# Antibody substitutions against a fosfomycin resistance enzyme

The target is fosfomycin resistance glutathione transferase from Pseudomonadota.

Target sequence: MLKSLNHITITVSDLEKSLHFYIEILGMKLHAKWTNGAYLSVGGLWFCLSLGRPSPGTDYSHIAFSVETSDFSAAQKSLMAINIEMWKENSSEGDSIYFLDPDGYKLEIHVGTLQSRLDSLKNLPYSGLEIF

Starting antibody Fv, with heavy and light chains each numbered sequentially: VH: QVQLVQSGAEVKKPGASVKVSCKASGYYFKYGDINWVRQATGQGLEWMGWMDPSNGKTGYAQKFQGRVTMTRNTSISTAYMELSSLRSEDTAVYYCARDTGISVNRKRVVMNVWGQGTTVTVSS VL: QSVLTQPPSVSAAPGQKVTISCSGSSSNIGDYKVYWYQQLPGTAPKLLIYSNKMRQSGIPDRFSGSKSGTSATLGITGLQTGDEADYYCGTYDDSLGDSVVFGGGTKLTVL

Predicted structure:
Amino acid sequence: MLKSLNHITITVSDLEKSLHFYIEILGMKLHAKWTNGAYLSVGGLWFCLSLGRPSPGTDYSHIAFSVETSDFSAAQKSLMAINIEMWKENSSEGDSIYFLDPDGYKLEIHVGTLQSRLDSLKNLPYSGLEIF
Amino acid sequence: QVQLVQSGAEVKKPGASVKVSCKASGYYFKYGDINWVRQATGQGLEWMGWMDPSNGKTGYAQKFQGRVTMTRNTSISTAYMELSSLRSEDTAVYYCARDTGISVNRKRVVMNVWGQGTTVTVSS
Amino acid sequence: QSVLTQPPSVSAAPGQKVTISCSGSSSNIGDYKVYWYQQLPGTAPKLLIYSNKMRQSGIPDRFSGSKSGTSATLGITGLQTGDEADYYCGTYDDSLGDSVVFGGGTKLTVL
């Protein structure tokens, strides 16, 4: 039935600040912009900003973006240079940075794949782990 | 290189106004609030307010409400702070500082770049 | 009086460690992130620590920050004569019209 993830939309309170963050800091590509929103892309994913009143959650729900191993140190340096706020320290397989967007939405930059995670779990399984 | 360069020292009489400029370079001026902080001789730091260069919105400390105006000219990447009805107790060094924390929530203010300061002396 | 309370001065010998306290309330340090600034004589303040414990780029790891309840602490180890400065804590306060507040400052002397 479902084929793929078509797009993600987040609500932002300040379109220009969020455009700077997602384009200049995170390297997304701008495709369209209007008074109340923008369409970006990252790795073929359609990523939408909608101007409004965001209500970021306090739970574990977050969006993770891929980076190559060779780009991780540069990405980390870029985020630290702007005093990015982090919401978690990495304790999982693969390099990660867990940080907030301008409105407080939980984001992650991650090096690795589902398969590399599953391979790691064979050696240190979670409680009740089943792999299919 | 990210810099904030402020205008030169000012000497004013009580009841006058002063306008201090703060020119930004090395970054996109519209990203990040400009905050103003003052320090009387031998005293601590006192926050005066913030100004958002992208839209001109401001928030002033209650103590200065009605006497302070913070503005900008985006075409020359310059912020301004004007303080009116000057008194001798307004004698201080006035700093601009950039908040480059990427939060829209002004409950998290990270002043990571400061101007050199502008001495304002108010004397009769 | 400052909303945030710091000792007016602290001192220690080169190579030793010192801590600088910052006491506030639930309307400021209790709910909001704490920042630390260094002001060398005749200069503008410089950010040392943001978000309670994160070091600003270029700040050596002998500077550290922590927060517990309504208090925050700046720690400095391996003291050097170049560390003589005034140190300020800062945070947000929501009690009397939303504002940024600073401690009164602590003069560090390295003897």

All structures and binding effects here are computed predictions, not experimental measurements.

## Variant 1

Q: What happens on changing heavy tyrosine 31 to serine and heavy serine 103 to methionine?

A: The pair is predicted to be very harmful, so the starting design remains the baseline. Heavy Tyr31 rests against target His20, while heavy Ser103 only grazes target Pro102. The variant has no reliable binding position. Losing the aromatic contact may contribute, but the two effects cannot be separated.

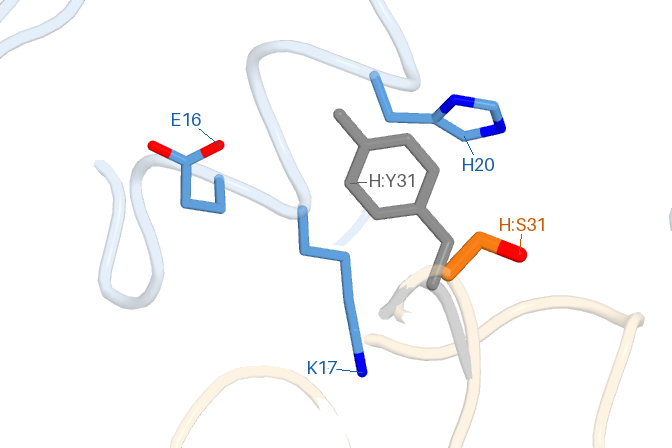
Heavy tyrosine 31 to serine, overlaid on the baseline pose, with the old side chain gray, the new one orange and target Glu16, Lys17 and His20 blue. Only one of the repeated predictions is pictured each time, with dashes for its possible hydrogen bonds; the text follows the consensus of the predictions, so the two can differ.

## Variant 2

Q: What about heavy threonine 100 to alanine with heavy valine 104 to alanine?

A: This is predicted to be severely harmful. Heavy Val104 lies against target Lys17 and Pro102, forming a backbone-to-backbone hydrogen bond with the latter, and heavy Thr100 brushes target Ile82 and Asn83. No convincing complex emerges with the alanines. They keep the same backbone groups, so lost side-chain support is a plausible cause.

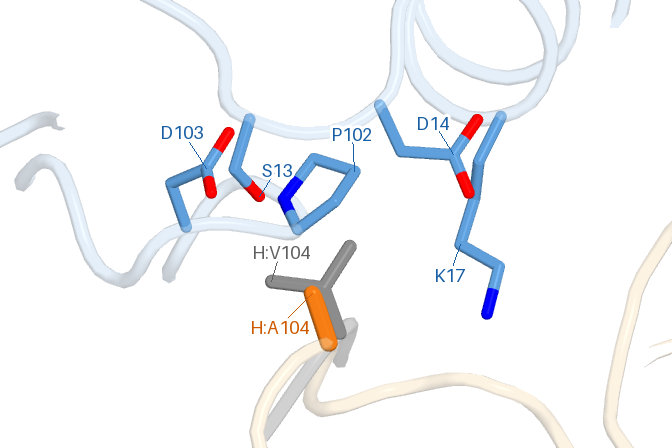
Heavy valine 104 to alanine, overlaid on the baseline pose, with target Lys17, Pro102 and Asp103.

## Variant 3

Q: How do heavy valine 110 to asparagine and light lysine 33 to arginine fare?

A: They are predicted to be very harmful. In the baseline, heavy Val110 leans on target Asn83 and light Lys33 forms a salt bridge with target Glu85. The variant cannot be placed with confidence. Arginine preserves the charge, which suggests a problem with its bulk or with asparagine's polarity.

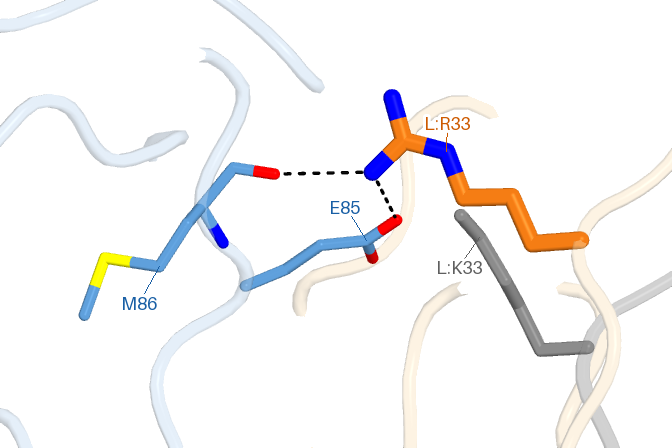
Light lysine 33 to arginine, with target Glu85 and Met86.

## Variant 4

Q: What follows from heavy isoleucine 102 to tyrosine and light methionine 54 to glutamine?

A: Together they are predicted to be helpful, and this variant becomes the baseline. Heavy Tyr102 keeps isoleucine's contacts with target Phe21 and Ile82, while trading target Ile84 and Pro102 for His20 and Ile25.

Where light Met54 only skims target Met80, light Gln54 sits against target Met86 and hydrogen bonds to the backbone of target Ile84 and Met86. Its amide can donate hydrogen bonds, which methionine's side chain cannot. Either substitution could account for the gain.

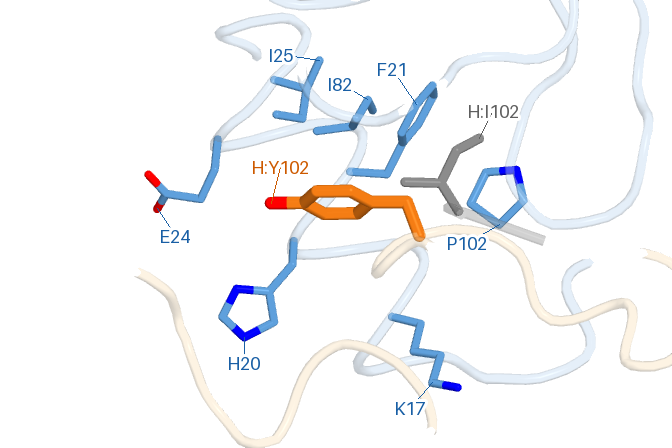
Heavy isoleucine 102 to tyrosine, with target His20, Phe21, Ile25 and Ile82.

## Variant 5

Q: What is the effect of heavy tyrosine 102 to arginine plus heavy valine 110 to alanine?

A: The predicted effect is severely harmful, with no dependable bound arrangement. Arginine brings a charge to the largely nonpolar patch of target Phe21, Ile25 and Ile82, and alanine offers target Asn83 less surface than valine does. Both could be costly.

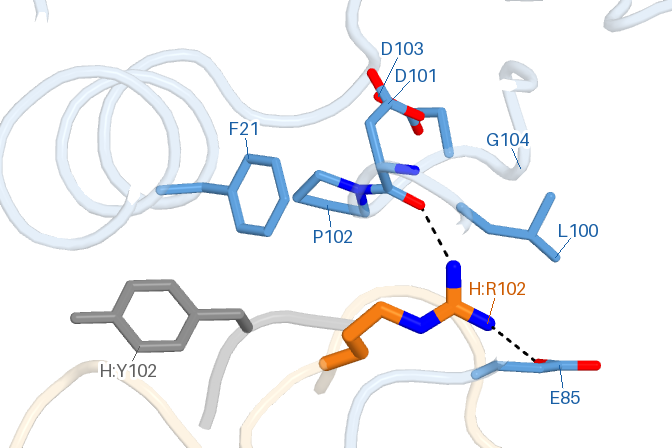
Heavy tyrosine 102 to arginine, with target Phe21, Glu85, Leu100 and Pro102.

## Variant 6

Q: How does the design respond to heavy tyrosine 28 to lysine and heavy tyrosine 102 to tryptophan?

A: The combination is predicted to be helpful, and both substitutions enter the baseline. Heavy Trp102 retains target Phe21 and Ile82, leaves His20 and Ile25, and reaches Ile84, Glu85, Leu100, Asp101 and Pro102. It also hydrogen bonds to the backbone of target Ile82 and Asn83. Nearby, light Lys33 settles against target Glu85, while heavy Arg108 loses its hydrogen bond to target Asn83.

Neither residue at heavy position 28 makes steady contact here, so tryptophan's broad ring is the likelier contributor, though it is not tested alone.

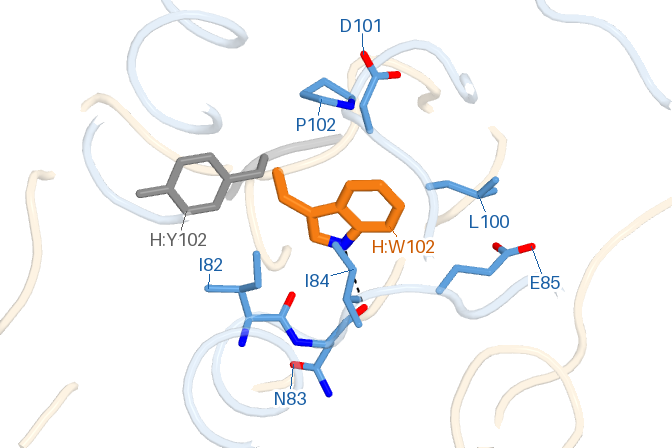
Heavy tyrosine 102 to tryptophan, with target Ile82, Asn83, Ile84, Leu100 and Pro102.

## Variant 7

Q: What comes of heavy serine 103 to isoleucine and light serine 57 to lysine?

A: This variant is predicted to be harmful and is set aside. Heavy Ser103 hydrogen bonds through its backbone to target Lys17, whereas isoleucine merely brushes target Asp101 and Pro102. Heavy Gly101 also loses its bond to target Lys17, and heavy Trp102 loses its bond to target Asn83 and its contact with Glu85. The branched side chain may be shifting the loop. Light Lys57 gives up serine's faint contact with target Met80 and Ala81.

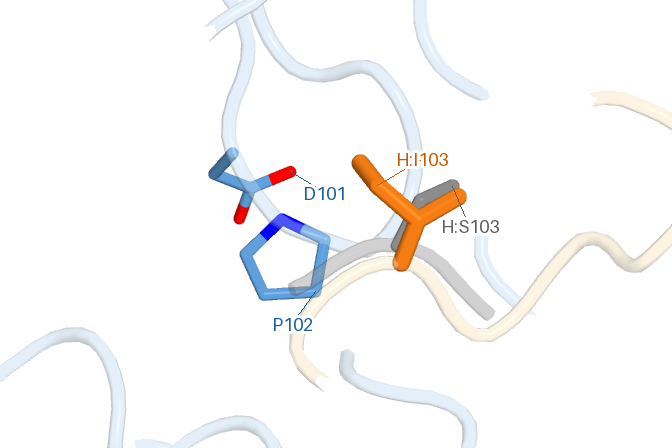
Heavy serine 103 to isoleucine, with target Asp101 and Pro102.

## Variant 8

Q: What about the neighbouring substitutions light tyrosine 50 to threonine and light serine 51 to tyrosine?

A: They are predicted to be harmful, so the baseline stands. Light Tyr50 lies against target Asn83 and hydrogen bonds to the backbone of target Ile84, but the shorter threonine hardly reaches Asn83. Light Tyr51 keeps serine's contact with target Glu85 and adds a bond to the backbone of target Asn83. Meanwhile, heavy Trp102 shifts toward target His20 and Ile25 and loses its bonds to the target backbone. The losses appear to outweigh the gains.

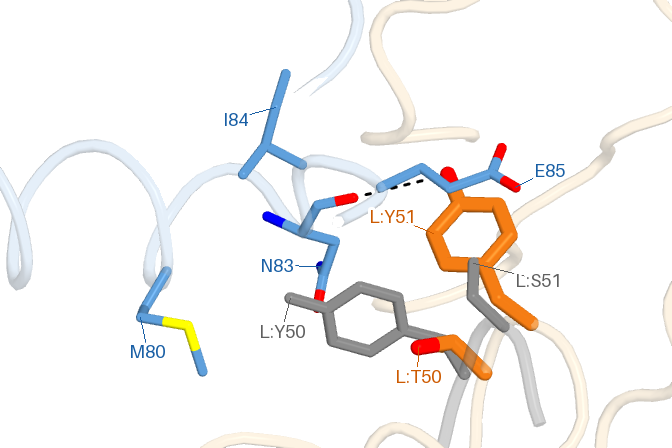
Light serine 51 to tyrosine and light tyrosine 50 to threonine, with target Asn83, Ile84 and Glu85.

## Variant 9

Q: Where do heavy valine 104 to alanine and heavy valine 110 to threonine lead?

A: The prediction is a harmful change, and neither is kept. Heavy Ala104 exchanges valine's contacts with target Lys17, Pro102 and Asp103 for contact with target Leu100 and a backbone hydrogen bond to target Glu85. Heavy Thr110, similar in shape to valine, still meets target Asn83. Heavy Trp102 again loses its bonds to the target backbone, suggesting that heavy Val104 helps hold the loop in place.

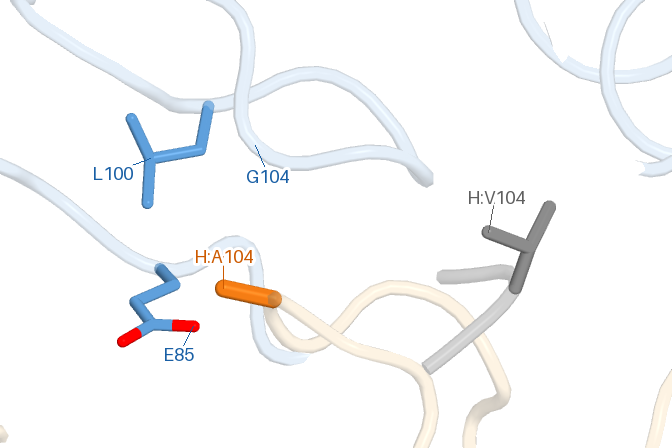
Heavy valine 104 to alanine, with the baseline binder overlaid on the new pose beside target Glu85, Leu100 and Gly104.

## Variant 10

Q: What happens with heavy arginine 108 to lysine and light serine 51 to tyrosine?

A: This pairing is predicted to be helpful and becomes the baseline. Heavy Lys108 keeps the salt bridge to target Glu85, without arginine's packing. Light Tyr51 lies across target Ile84 and Glu85 and hydrogen bonds to the backbone of target Asn83. Heavy Asn112 gains packing against target Asn83, although light Tyr50 loses its bond to target Ile84 and light Lys33 its packing against target Glu85.

Light Tyr51 also appears in variant 8, which points to the replacement of light Tyr50 as the likely problem there.

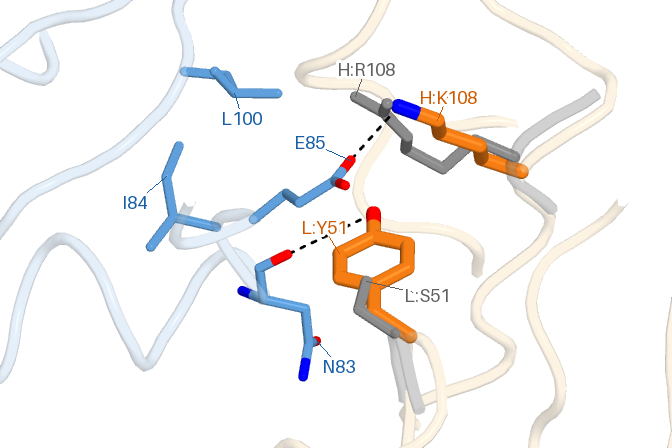
Light serine 51 to tyrosine and heavy arginine 108 to lysine, with target Asn83, Ile84, Glu85 and Leu100.

## Variant 11

Q: How do heavy serine 103 to alanine and light tyrosine 51 to glutamine compare with the baseline?

A: They are predicted to be harmful and are dropped. Heavy Ala103 preserves the backbone bond to target Lys17. Light Gln51 still bonds to target Asn83 and touches target Glu85, but lacks the ring's contact with target Ile84. Light Gln54 also loses its bond to that residue, and heavy Val104 and Asn112 lose some packing. Hydrogen bonding alone may not replace what the ring supplies.

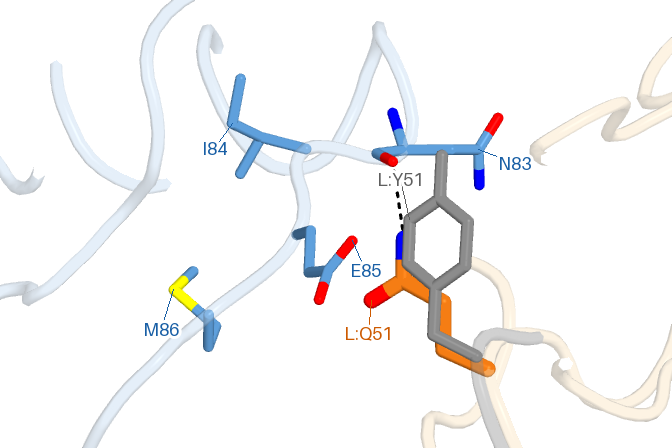
Light tyrosine 51 to glutamine, with target Asn83, Ile84, Glu85 and Met86.

## Variant 12

Q: What results from heavy serine 103 to glutamate and light tyrosine 50 to asparagine?

A: A very harmful effect is predicted, and the antibody's placement becomes uncertain. Asparagine removes the ring that rests on target Asn83. Glutamate adds bulk and charge where the heavy backbone meets target Lys17. Either could unsettle the interface, but there are no trustworthy new contacts to say which.

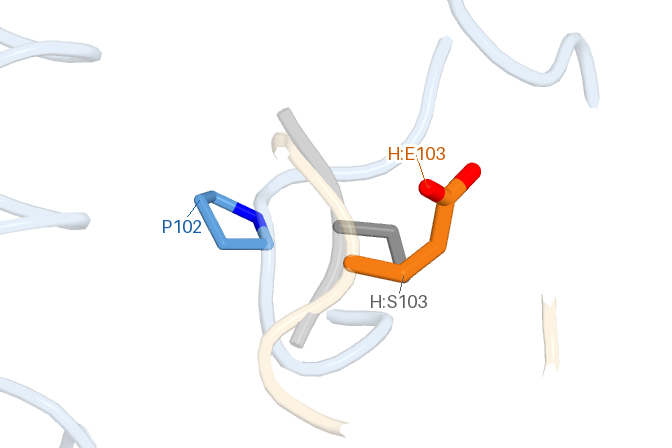
Heavy serine 103 to glutamate, with target Pro102.

## Variant 13

Q: What about heavy tryptophan 102 to aspartate with light lysine 33 to tyrosine?

A: These are predicted to be severely harmful, leaving no well-defined complex. Aspartate replaces a broad ring with a small negative group that target Glu85 and Asp101 would probably repel. Neutral tyrosine, in turn, cannot maintain the salt bridge between light Lys33 and target Glu85.

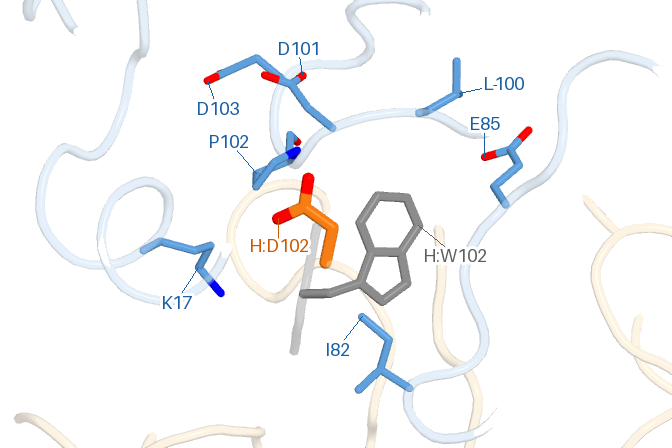
Heavy tryptophan 102 to aspartate, overlaid on the baseline pose, with target Ile82, Glu85, Leu100 and Asp101.

## Variant 14

Q: How do heavy valine 104 to isoleucine and light tyrosine 51 to aspartate fare?

A: The pair is predicted to be very harmful, and the baseline is unchanged. With no credible binding position, the reasons are inferences. Isoleucine may crowd valine's site beside target Lys17, Pro102 and Asp103, while aspartate removes the ring from target Ile84 and puts a like charge near target Glu85.

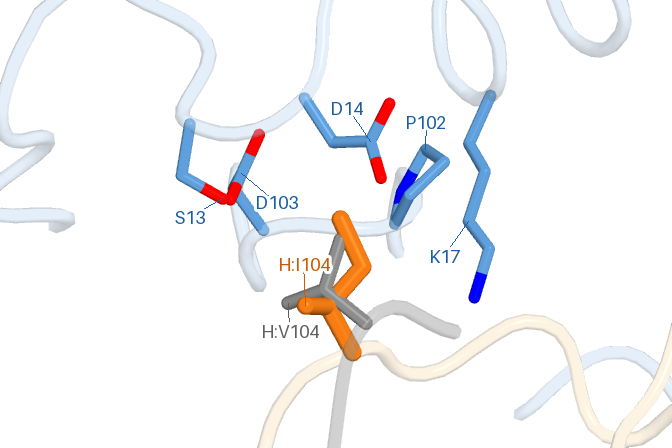
Heavy valine 104 to isoleucine, with target Lys17, Pro102 and Asp103.

## What the predictions favor

Variant 10 is the best design overall and is predicted to bind far better than the start. It carries heavy Lys28, Trp102 and Lys108 with light Tyr51 and Gln54.

Final sequence: VH: QVQLVQSGAEVKKPGASVKVSCKASGYKFKYGDINWVRQATGQGLEWMGWMDPSNGKTGYAQKFQGRVTMTRNTSISTAYMELSSLRSEDTAVYYCARDTGWSVNRKKVVMNVWGQGTTVTVSS VL: QSVLTQPPSVSAAPGQKVTISCSGSSSNIGDYKVYWYQQLPGTAPKLLIYYNKQRQSGIPDRFSGSKSGTSATLGITGLQTGDEADYYCGTYDDSLGDSVVFGGGTKLTVL

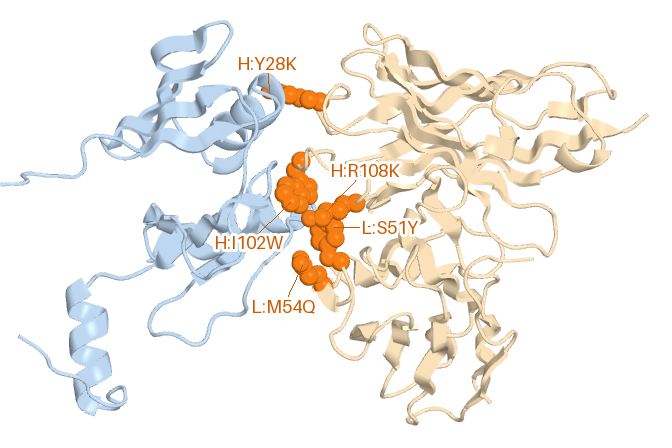
The final complex, with the target pale blue, the binder pale orange and side chains that differ from the start as orange spheres.

The predictions favor a large aromatic residue at heavy 102, with tryptophan spanning target Ile82 to Glu85 and Leu100 to Pro102. Beside it, they favor a small serine at heavy 103 and valine at heavy 104, whose backbones bond to target Lys17 and Pro102 respectively.

Along target Asn83 to Met86, the preferred set is tyrosine at light 50 and 51, glutamine at light 54 and valine at heavy 110, with the amides of heavy Asn112 and light Gln56 bonding to target Asn83. Lysines at light 33 and heavy 108 complement target Glu85. On the target helix, His20 meets the ring of heavy Tyr31, and Glu24 forms a salt bridge with heavy Lys28 in the final model.

Because the substitutions come in pairs, each individual preference is an inference. Overall, the predictions disfavor charge at heavy 102, bulk at heavy 103, resizing heavy Val104, removing the interface tyrosines at heavy 31 and light 50 and 51, and placing acidic side chains near target Glu85.